Designing a minibinder against an acyl-CoA thioesterase

The target is an acyl-CoA thioesterase from the Bacteroidota/Chlorobiota group.

Target sequence: MSKQLIDRKEITIRFSEVDSMAIVWHGNYVKYLEEGRESFGNRFGISYLDIYANKMMAPVVNMDISFKRQVKYGETIIVETKYIDQKAAKLVFNYRIYRKENNELVATATTTQVFIDLNYEMLLYPPEFALEWKRKMGLLEA

Starting binder sequence: SVFYKIRINMYELLASPQIYRVFESLRRKLKGGMSTEEMKALFVDTIVLTDEEADEMIKELQKN

Predicted complex (target, then binder):
Amino acid sequence: MSKQLIDRKEITIRFSEVDSMAIVWHGNYVKYLEEGRESFGNRFGISYLDIYANKMMAPVVNMDISFKRQVKYGETIIVETKYIDQKAAKLVFNYRIYRKENNELVATATTTQVFIDLNYEMLLYPPEFALEWKRKMGLLEA
Amino acid sequence: SVFYKIRINMYELLASPQIYRVFESLRRKLKGGMSTEEMKALFVDTIVLTDEEADEMIKELQKN
């Protein structure tokens, strides 16, 4: 069985995130994905702070979001964040966002991050700390 | 079914300070001898641009 790294984060929709019809404005989903990645990173040891402690940063360079259902003020969503392993120097996450009440799928997404060093040079090959992280997570052969 | 879709790629993110710095890093690599073929492969395979988007980004990198 292949190991899957998945985190689930609950977010209750705040008043500031909805329009006059009490419907979540689509721009807030960028933030919900970020909250999912933060939760994932804290759980598995690859947070932005973990990356920065290793003298790197990992900005998002691509984001795809597919909206399937509207979400309203006061509802709770579940952001399911799944790491998609890559040999290239990048981090790829797939997201499935569910309405907690009925497990209805409301959105899906994918993000891609690259690594840059503290001199803002983009890495062409995976940094050693990322390879060590993958070994710890059981994603690479020892 | 999909109600509607948004795609936000590196080209659309250039207003972000972090992404602008990635763009400048790539400009330095191109001026430092990375071929346009290598750069296009990087844009398509790693950064997830379409062929057309990669061509446009390379054109932007070659300005100045």

Every structure and binding effect described here is a computed prediction, and none has been measured in the lab.

Round 1 changes the binder's threonine 46 to isoleucine and isoleucine 47 to phenylalanine. The mutations compromise predicted affinity. Position 46 still rests against the target's Lys90 but loses its backbone hydrogen bond there. Phe47 adds the target's Val114 to its existing partners, while the binder's Leu13, Ile19 and Val48 each lose a contact. The extra bulk may be unsettling the surrounding fit.

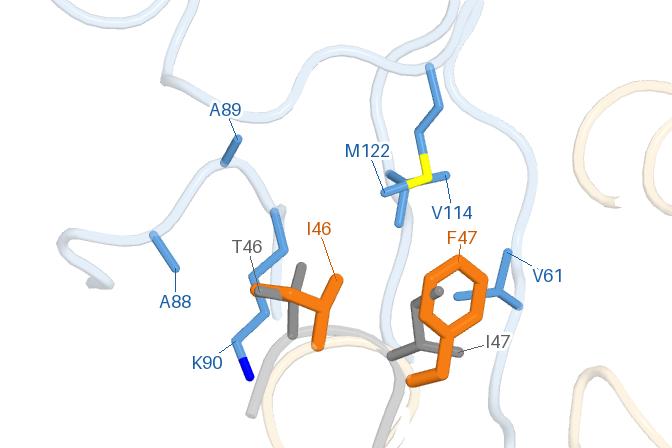
Threonine 46 to isoleucine and isoleucine 47 to phenylalanine near the target's Val61, Lys90 and Met122, with old side chains gray, new ones orange and target residues blue. These views use one predicted model apiece and draw its polar contacts as dashes; only those that persist from model to model count as bonds in the text.

Round 2 changes phenylalanine 3 to aspartate, arginine 7 to histidine and threonine 46 to tryptophan. The variant's modelled grip is far looser than before. The original residues touch the target's Lys68, Asp64 and Lys90, respectively, but the variant cannot be placed reliably. One plausible cost is Arg7's salt bridge, which a mostly uncharged histidine would struggle to replace.

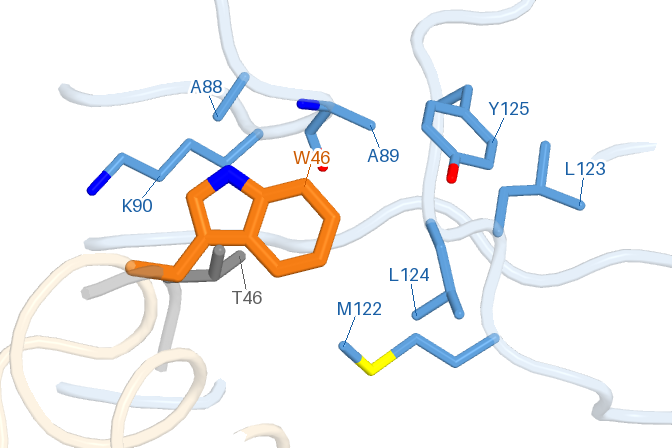
Threonine 46 to tryptophan beside the target's Ala88, Lys90 and Leu124.

Round 3 changes tyrosine 11 to phenylalanine, leucine 13 to methionine and glutamate 24 to glutamine. Taken together, they appear to favor predicted binding. In the binder's first helix, Phe11 picks up the target's Val61 as position 13 lets go of it. Position 24 makes no lasting contact either way. The binder's Asn9 gains hydrogen bonds to the target's Val61 backbone and Asn62, and Arg7 trades its salt bridge for a bond to the same asparagine. This local rearrangement may explain the gain, and all three mutations enter the running best.

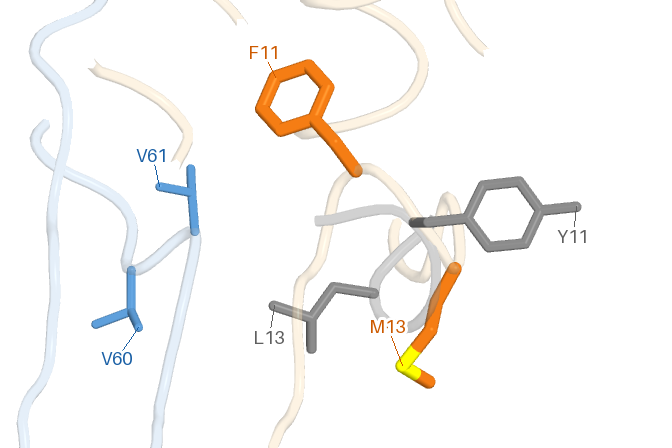
Leucine 13 to methionine and tyrosine 11 to phenylalanine by the target's Val60 and Val61.

Round 4 changes valine 22 to alanine, serine 25 to valine and arginine 28 to glutamine, all in the second helix. Given these mutations, the variant is expected to fall far short of the running best. Val22 touches the target's Ile116, Tyr120 and Met122, whereas alanine reaches only Ile116. The target's Glu121 also loses a hydrogen bond from Ser25 and a salt bridge from Arg28. Thinner packing and lost polar partners probably both contribute.

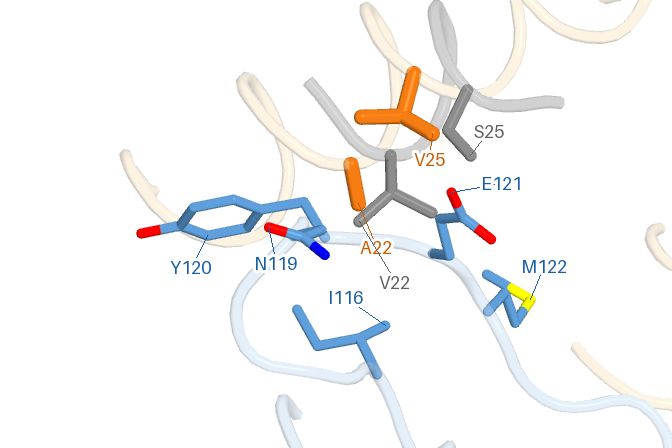
Serine 25 to valine and valine 22 to alanine with the target's Ile116, Tyr120 and Glu121.

Round 5 changes valine 2 to isoleucine, isoleucine 8 to methionine and asparagine 9 to arginine. Under this variant, interaction is predicted to be strongly disfavored. Position 2 leaves the target's Ser66 and only grazes Phe67 and Lys68. Arg9 gives up a hydrogen bond to the target's Val61 backbone but gains a salt bridge to Asp64, and Met8 adds packing against the target's Met63. This mixed picture does not explain so large a drop.

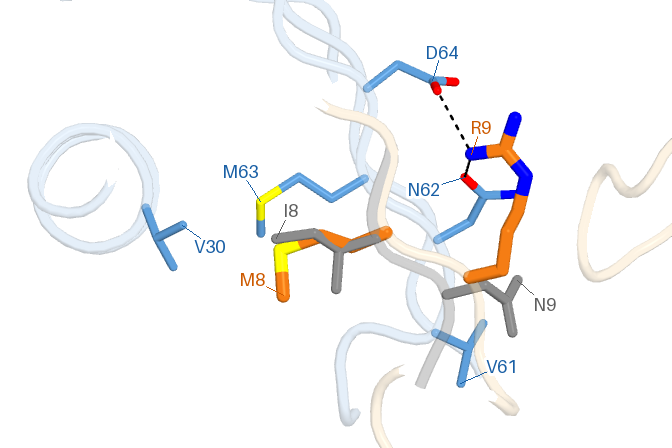
Asparagine 9 to arginine and isoleucine 8 to methionine along the target's Val61 through Asp64.

Round 6 assesses phenylalanine 11 to leucine, arginine 21 to tyrosine and aspartate 51 to glutamate. The binder is predicted to perform about like the running best. Leu11 loses the target's Val61, while Tyr21 keeps the target's Tyr120 and adds Ile116. Position 51 stays off the interface. The gains and losses may cancel, and the mutations are not kept.

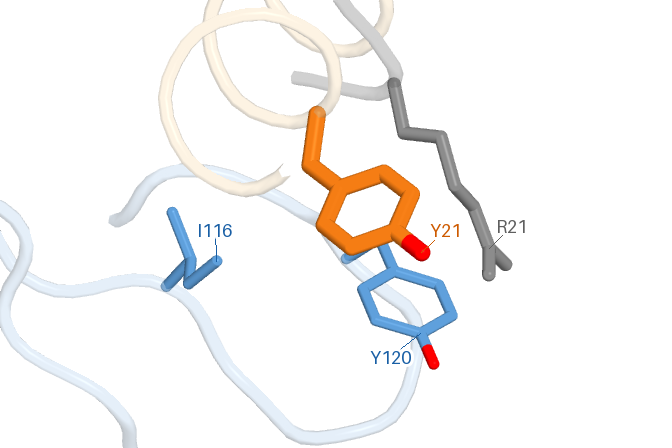
Arginine 21 to tyrosine next to the target's Ile116 and Tyr120.

Round 7 changes isoleucine 8 to histidine and threonine 46 to phenylalanine. The pair severely compromises computed affinity. His8 preserves the backbone hydrogen bond to the target's Met63, but the binder's neighboring Asn9 loses its hydrogen bonds. In the third helix, Phe46 leaves the target's Lys90 and spreads over Ala88, Ala89 and Leu124. That extra hydrophobic contact apparently cannot offset a more polar residue in the binder's strand or the shift away from the lysine.

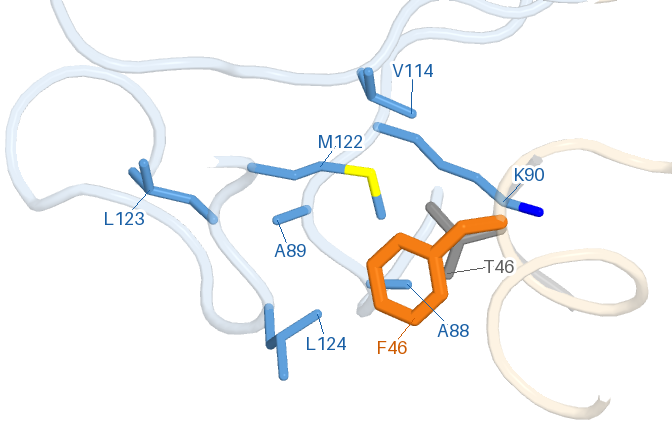
Threonine 46 to phenylalanine among the target's Ala88, Ala89, Lys90 and Leu124.

Round 8 changes valine 22 to threonine and valine 48 to tyrosine. The predicted grip is much looser than before, and no trustworthy bound arrangement emerges. Threonine resembles valine in shape but would bring a hydroxyl into the target's hydrophobic patch of Ile116, Tyr120 and Met122. Tyrosine may be too large for Val48's place against the target's Asn62 and Thr112.

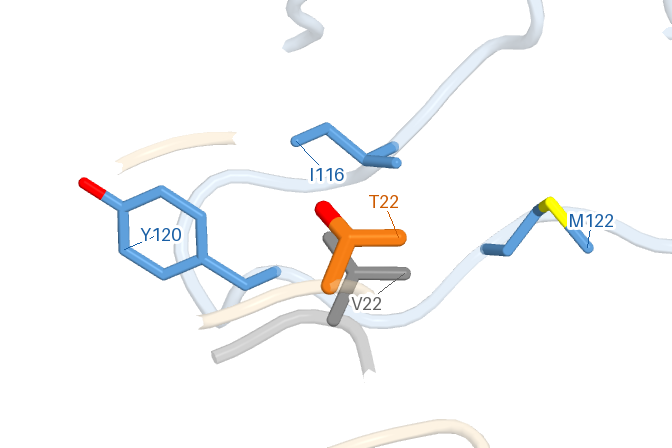
Valine 22 to threonine with the target's Ile116, Tyr120 and Met122.

Round 9 changes phenylalanine 3 to leucine and isoleucine 8 to asparagine. Taken as a pair, they appear to weigh heavily against predicted binding. Both strand positions keep their backbone hydrogen bonds, but Leu3 loses the ring's packing against the target's His26, Phe67, Lys68 and Arg69. Asparagine also generally suits a strand less well than isoleucine. Backbone pairing alone seems insufficient here.

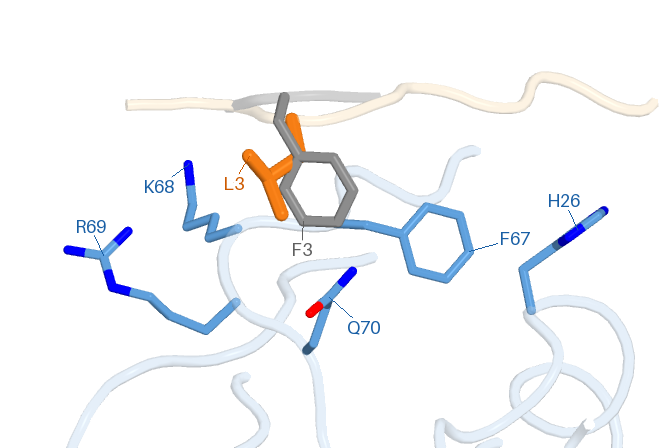
Phenylalanine 3 to leucine near the target's His26, Phe67, Lys68 and Arg69.

Round 10 changes methionine 10 to valine and threonine 46 to glutamate. With these, the variant is expected to bind far less well than the running best. Val10 retains methionine's contacts with the target's Val61. Glu46 forms a salt bridge with the target's Lys90 but gives up packing there and on Met122, which also loses the binder's Val22. A charge pair may be poor compensation for uncovering that hydrophobic surface.

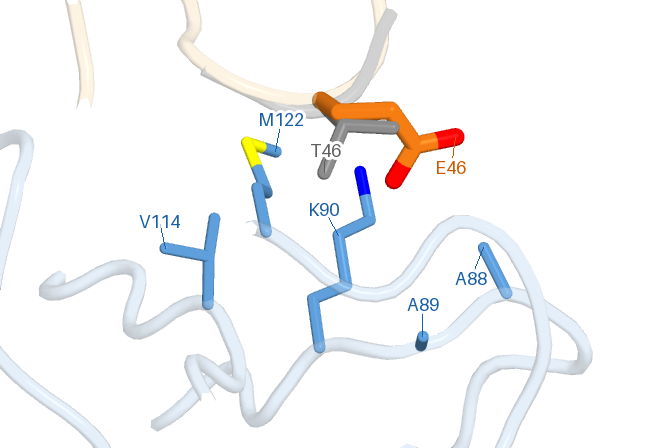
Threonine 46 to glutamate beside the target's Lys90 and Met122.

Round 11 changes tyrosine 4 to phenylalanine, arginine 7 to methionine and phenylalanine 11 to leucine. In this variant, modelled interaction is sharply disfavored. Its position on the target is too uncertain to read contacts from. Methionine would remove the charge beside the target's Asp64 and probably the hydrogen bond to Asn62. However, Tyr4 and Phe11 also touch the target, so the cause remains open.

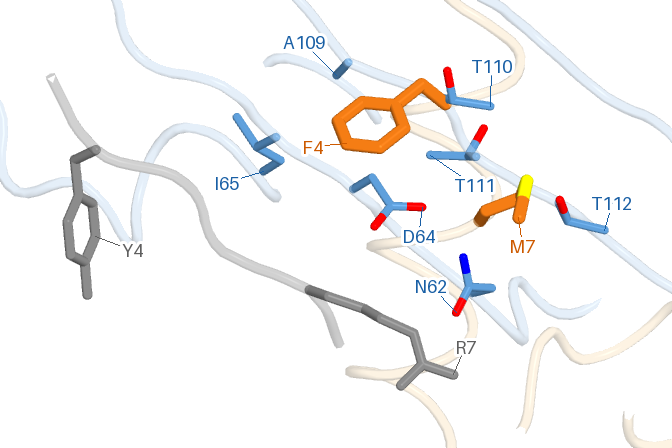
Tyrosine 4 to phenylalanine and arginine 7 to methionine, laid onto the earlier design's pose, with the target's Asn62, Asp64 and Ile65.

Round 12 assesses isoleucine 8 to valine and valine 48 to histidine. The binder is predicted to underperform the running best. Val8 keeps its backbone bond to the target's Met63, and His48, in a loop, gains hydrogen bonds to the target's Asn62 and Lys90. Meanwhile the binder's Ile6, Arg7 and Asn9 each lose a contact, suggesting that a poorer fit along the strand outweighs the new bonds.

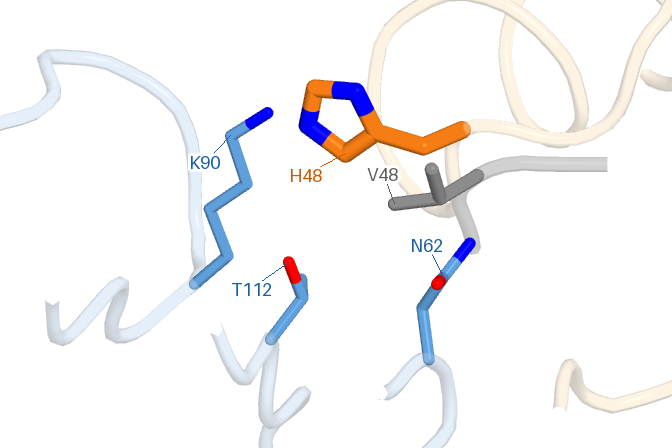
Valine 48 to histidine among the target's Asn62, Lys90 and Thr112.

Round 13 changes tyrosine 4 to phenylalanine, leucine 42 to phenylalanine and aspartate 45 to glutamate. The mutations reduce predicted affinity. Each position keeps its target partners: His26 and Phe67 for position 4, Met122 and Leu124 for 42, and Lys90 for 45. Elsewhere the binder's Phe11 loses a contact and its Lys29 gains one, which leaves the decline unexplained.

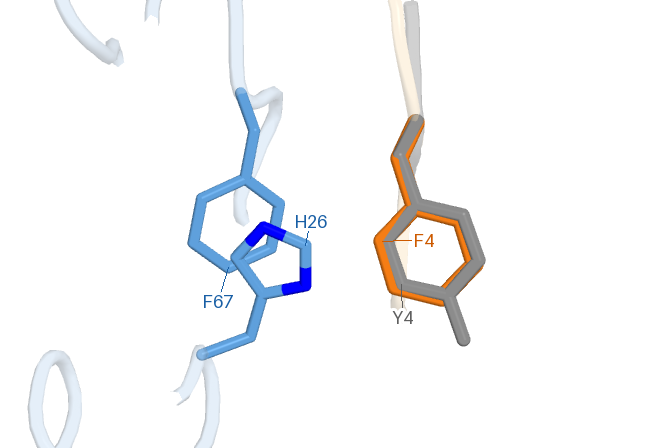
Tyrosine 4 to phenylalanine by the target's His26 and Phe67.

Round 14 changes phenylalanine 11 to tryptophan, valine 22 to glutamine and leucine 42 to phenylalanine. The computed grip is far weaker than before, with no dependable structure for the complex. Glutamine would put a longer, polar side chain against the hydrophobic surface around the target's Ile116. The larger residues at 11 and 42 might also crowd the target's Val61 and Met122.

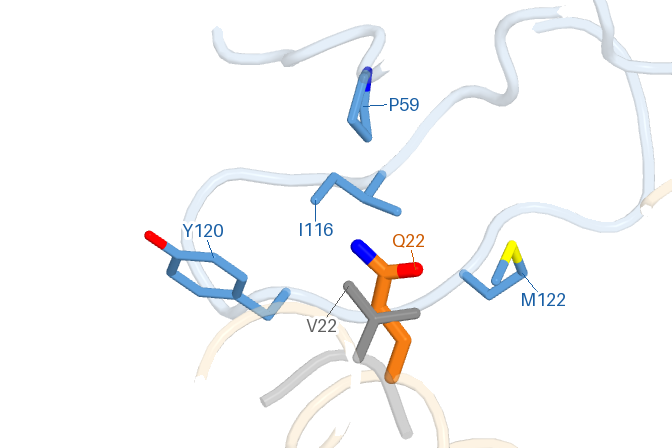
Valine 22 to glutamine with the target's Pro59, Ile116, Tyr120 and Met122.

Round 15 changes methionine 10 to phenylalanine and lysine 29 to methionine. Together, they appear to favor modelled binding. Phe10 keeps both the backbone bond and the packing at the target's Val61. Met29 trades a salt bridge with the target's Glu121 for contact with Met122. The binder's Met13 now reaches the target's Val60 and Val61, and Arg7 regains its salt bridge, although the binder's Asn9 and Phe11 lose contacts. Better hydrophobic coverage is a plausible reason, and both mutations join the running best.

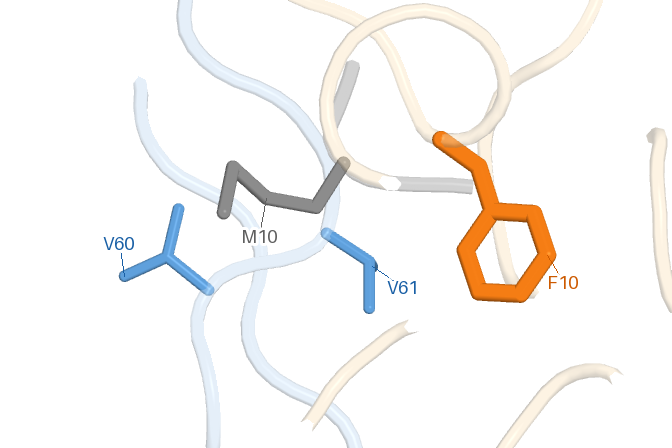
Methionine 10 to phenylalanine beside the target's Val60 and Val61.

Round 16 changes phenylalanine 10 to methionine, tyrosine 20 to histidine and lysine 63 to serine. Given these, the variant is expected to fall short of the running best. Met10 holds the backbone bond to the target's Val61 but no longer nestles against it. Binder positions 20 and 63 have no consistent target contact before or after. That points toward a role for the Phe10 ring, though effects on the binder's own fold remain possible.

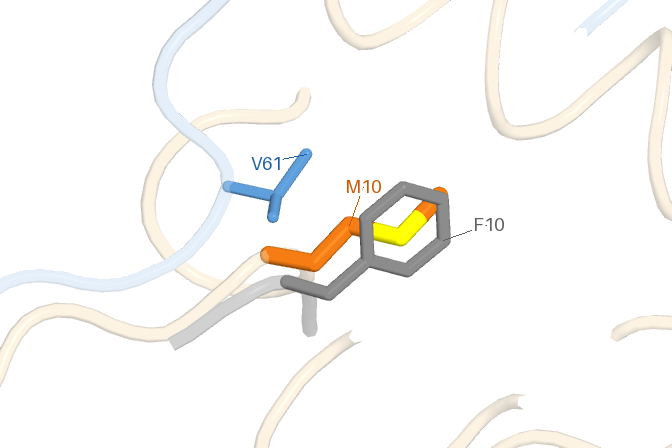
Phenylalanine 10 to methionine next to the target's Val61.

Round 17 changes valine 2 to isoleucine, isoleucine 6 to valine and isoleucine 47 to valine. Under this variant, interaction is expected to be heavily disfavored, and its placement is unresolved. In the running best, Val2 touches the target's Ser66, Ile6 its Phe67, and Ile47 its Val61 and Met122. Each mutation adds or removes just one carbon, so these sites may need a closely matched shape.

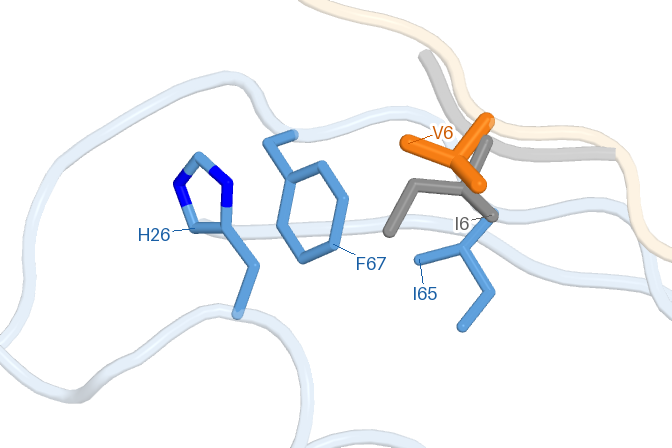
Isoleucine 6 to valine near the target's His26, Ile65 and Phe67.

Round 18 assesses lysine 5 to asparagine, phenylalanine 10 to arginine and valine 22 to phenylalanine. The binder is predicted to underperform the running best by a wide margin, and its new contacts cannot be established. Arginine would bring a charge to the target's hydrophobic Val61, and phenylalanine may overfill the space by its Ile116. Shortening Lys5 could also cost contact with the target's Ser66.

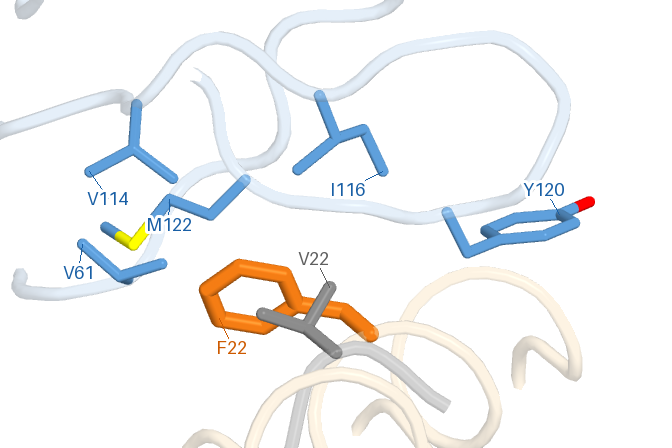
Valine 22 to phenylalanine among the target's Val114, Ile116, Tyr120 and Met122.

The best design overall comes from round 15 and is predicted to bind far better than the start, with a confidently modelled interface. It carries methionine 10 to phenylalanine, tyrosine 11 to phenylalanine, leucine 13 to methionine, glutamate 24 to glutamine and lysine 29 to methionine.

Final binder sequence: SVFYKIRINFFEMLASPQIYRVFQSLRRMLKGGMSTEEMKALFVDTIVLTDEEADEMIKELQKN

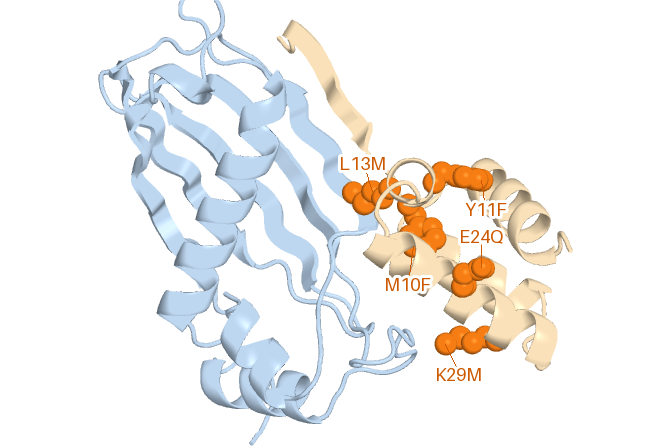
The whole final complex, with the target pale blue, the binder pale orange and side chains that differ from the start as orange spheres.

Because the mutations come in groups, the preference at any one position is an inference. The predictions favor a binder that pairs its backbone with the target's stretch from Val61 to Phe67 and supports that pairing with side chains. On the binder, this means aromatic Phe3 and Tyr4, isoleucines at 6 and 8, and arginine at 7 facing the target's Asn62 and Asp64. Hydrophobic Phe10 and Met13 then cover the target's Val61.

They also favor closely fitted, largely nonpolar coverage of the target's Ile116, Met122 and Leu124, supplied by the binder's Val22, Leu26, Met29, Met34, Leu42 and Ile47. At the edges, the binder's Arg28 pairs with the target's Glu121, while compact Thr46 and Val48 sit against the target's Lys90 and Thr112, respectively.

The changes to avoid, on these predictions, are resizing binder position 22 or making it polar, adding bulk at 46 through 48, placing charge at 10 or 46, and replacing Arg7 or Ile8. A new salt bridge or hydrogen bond seems a poor bargain when it costs existing packing.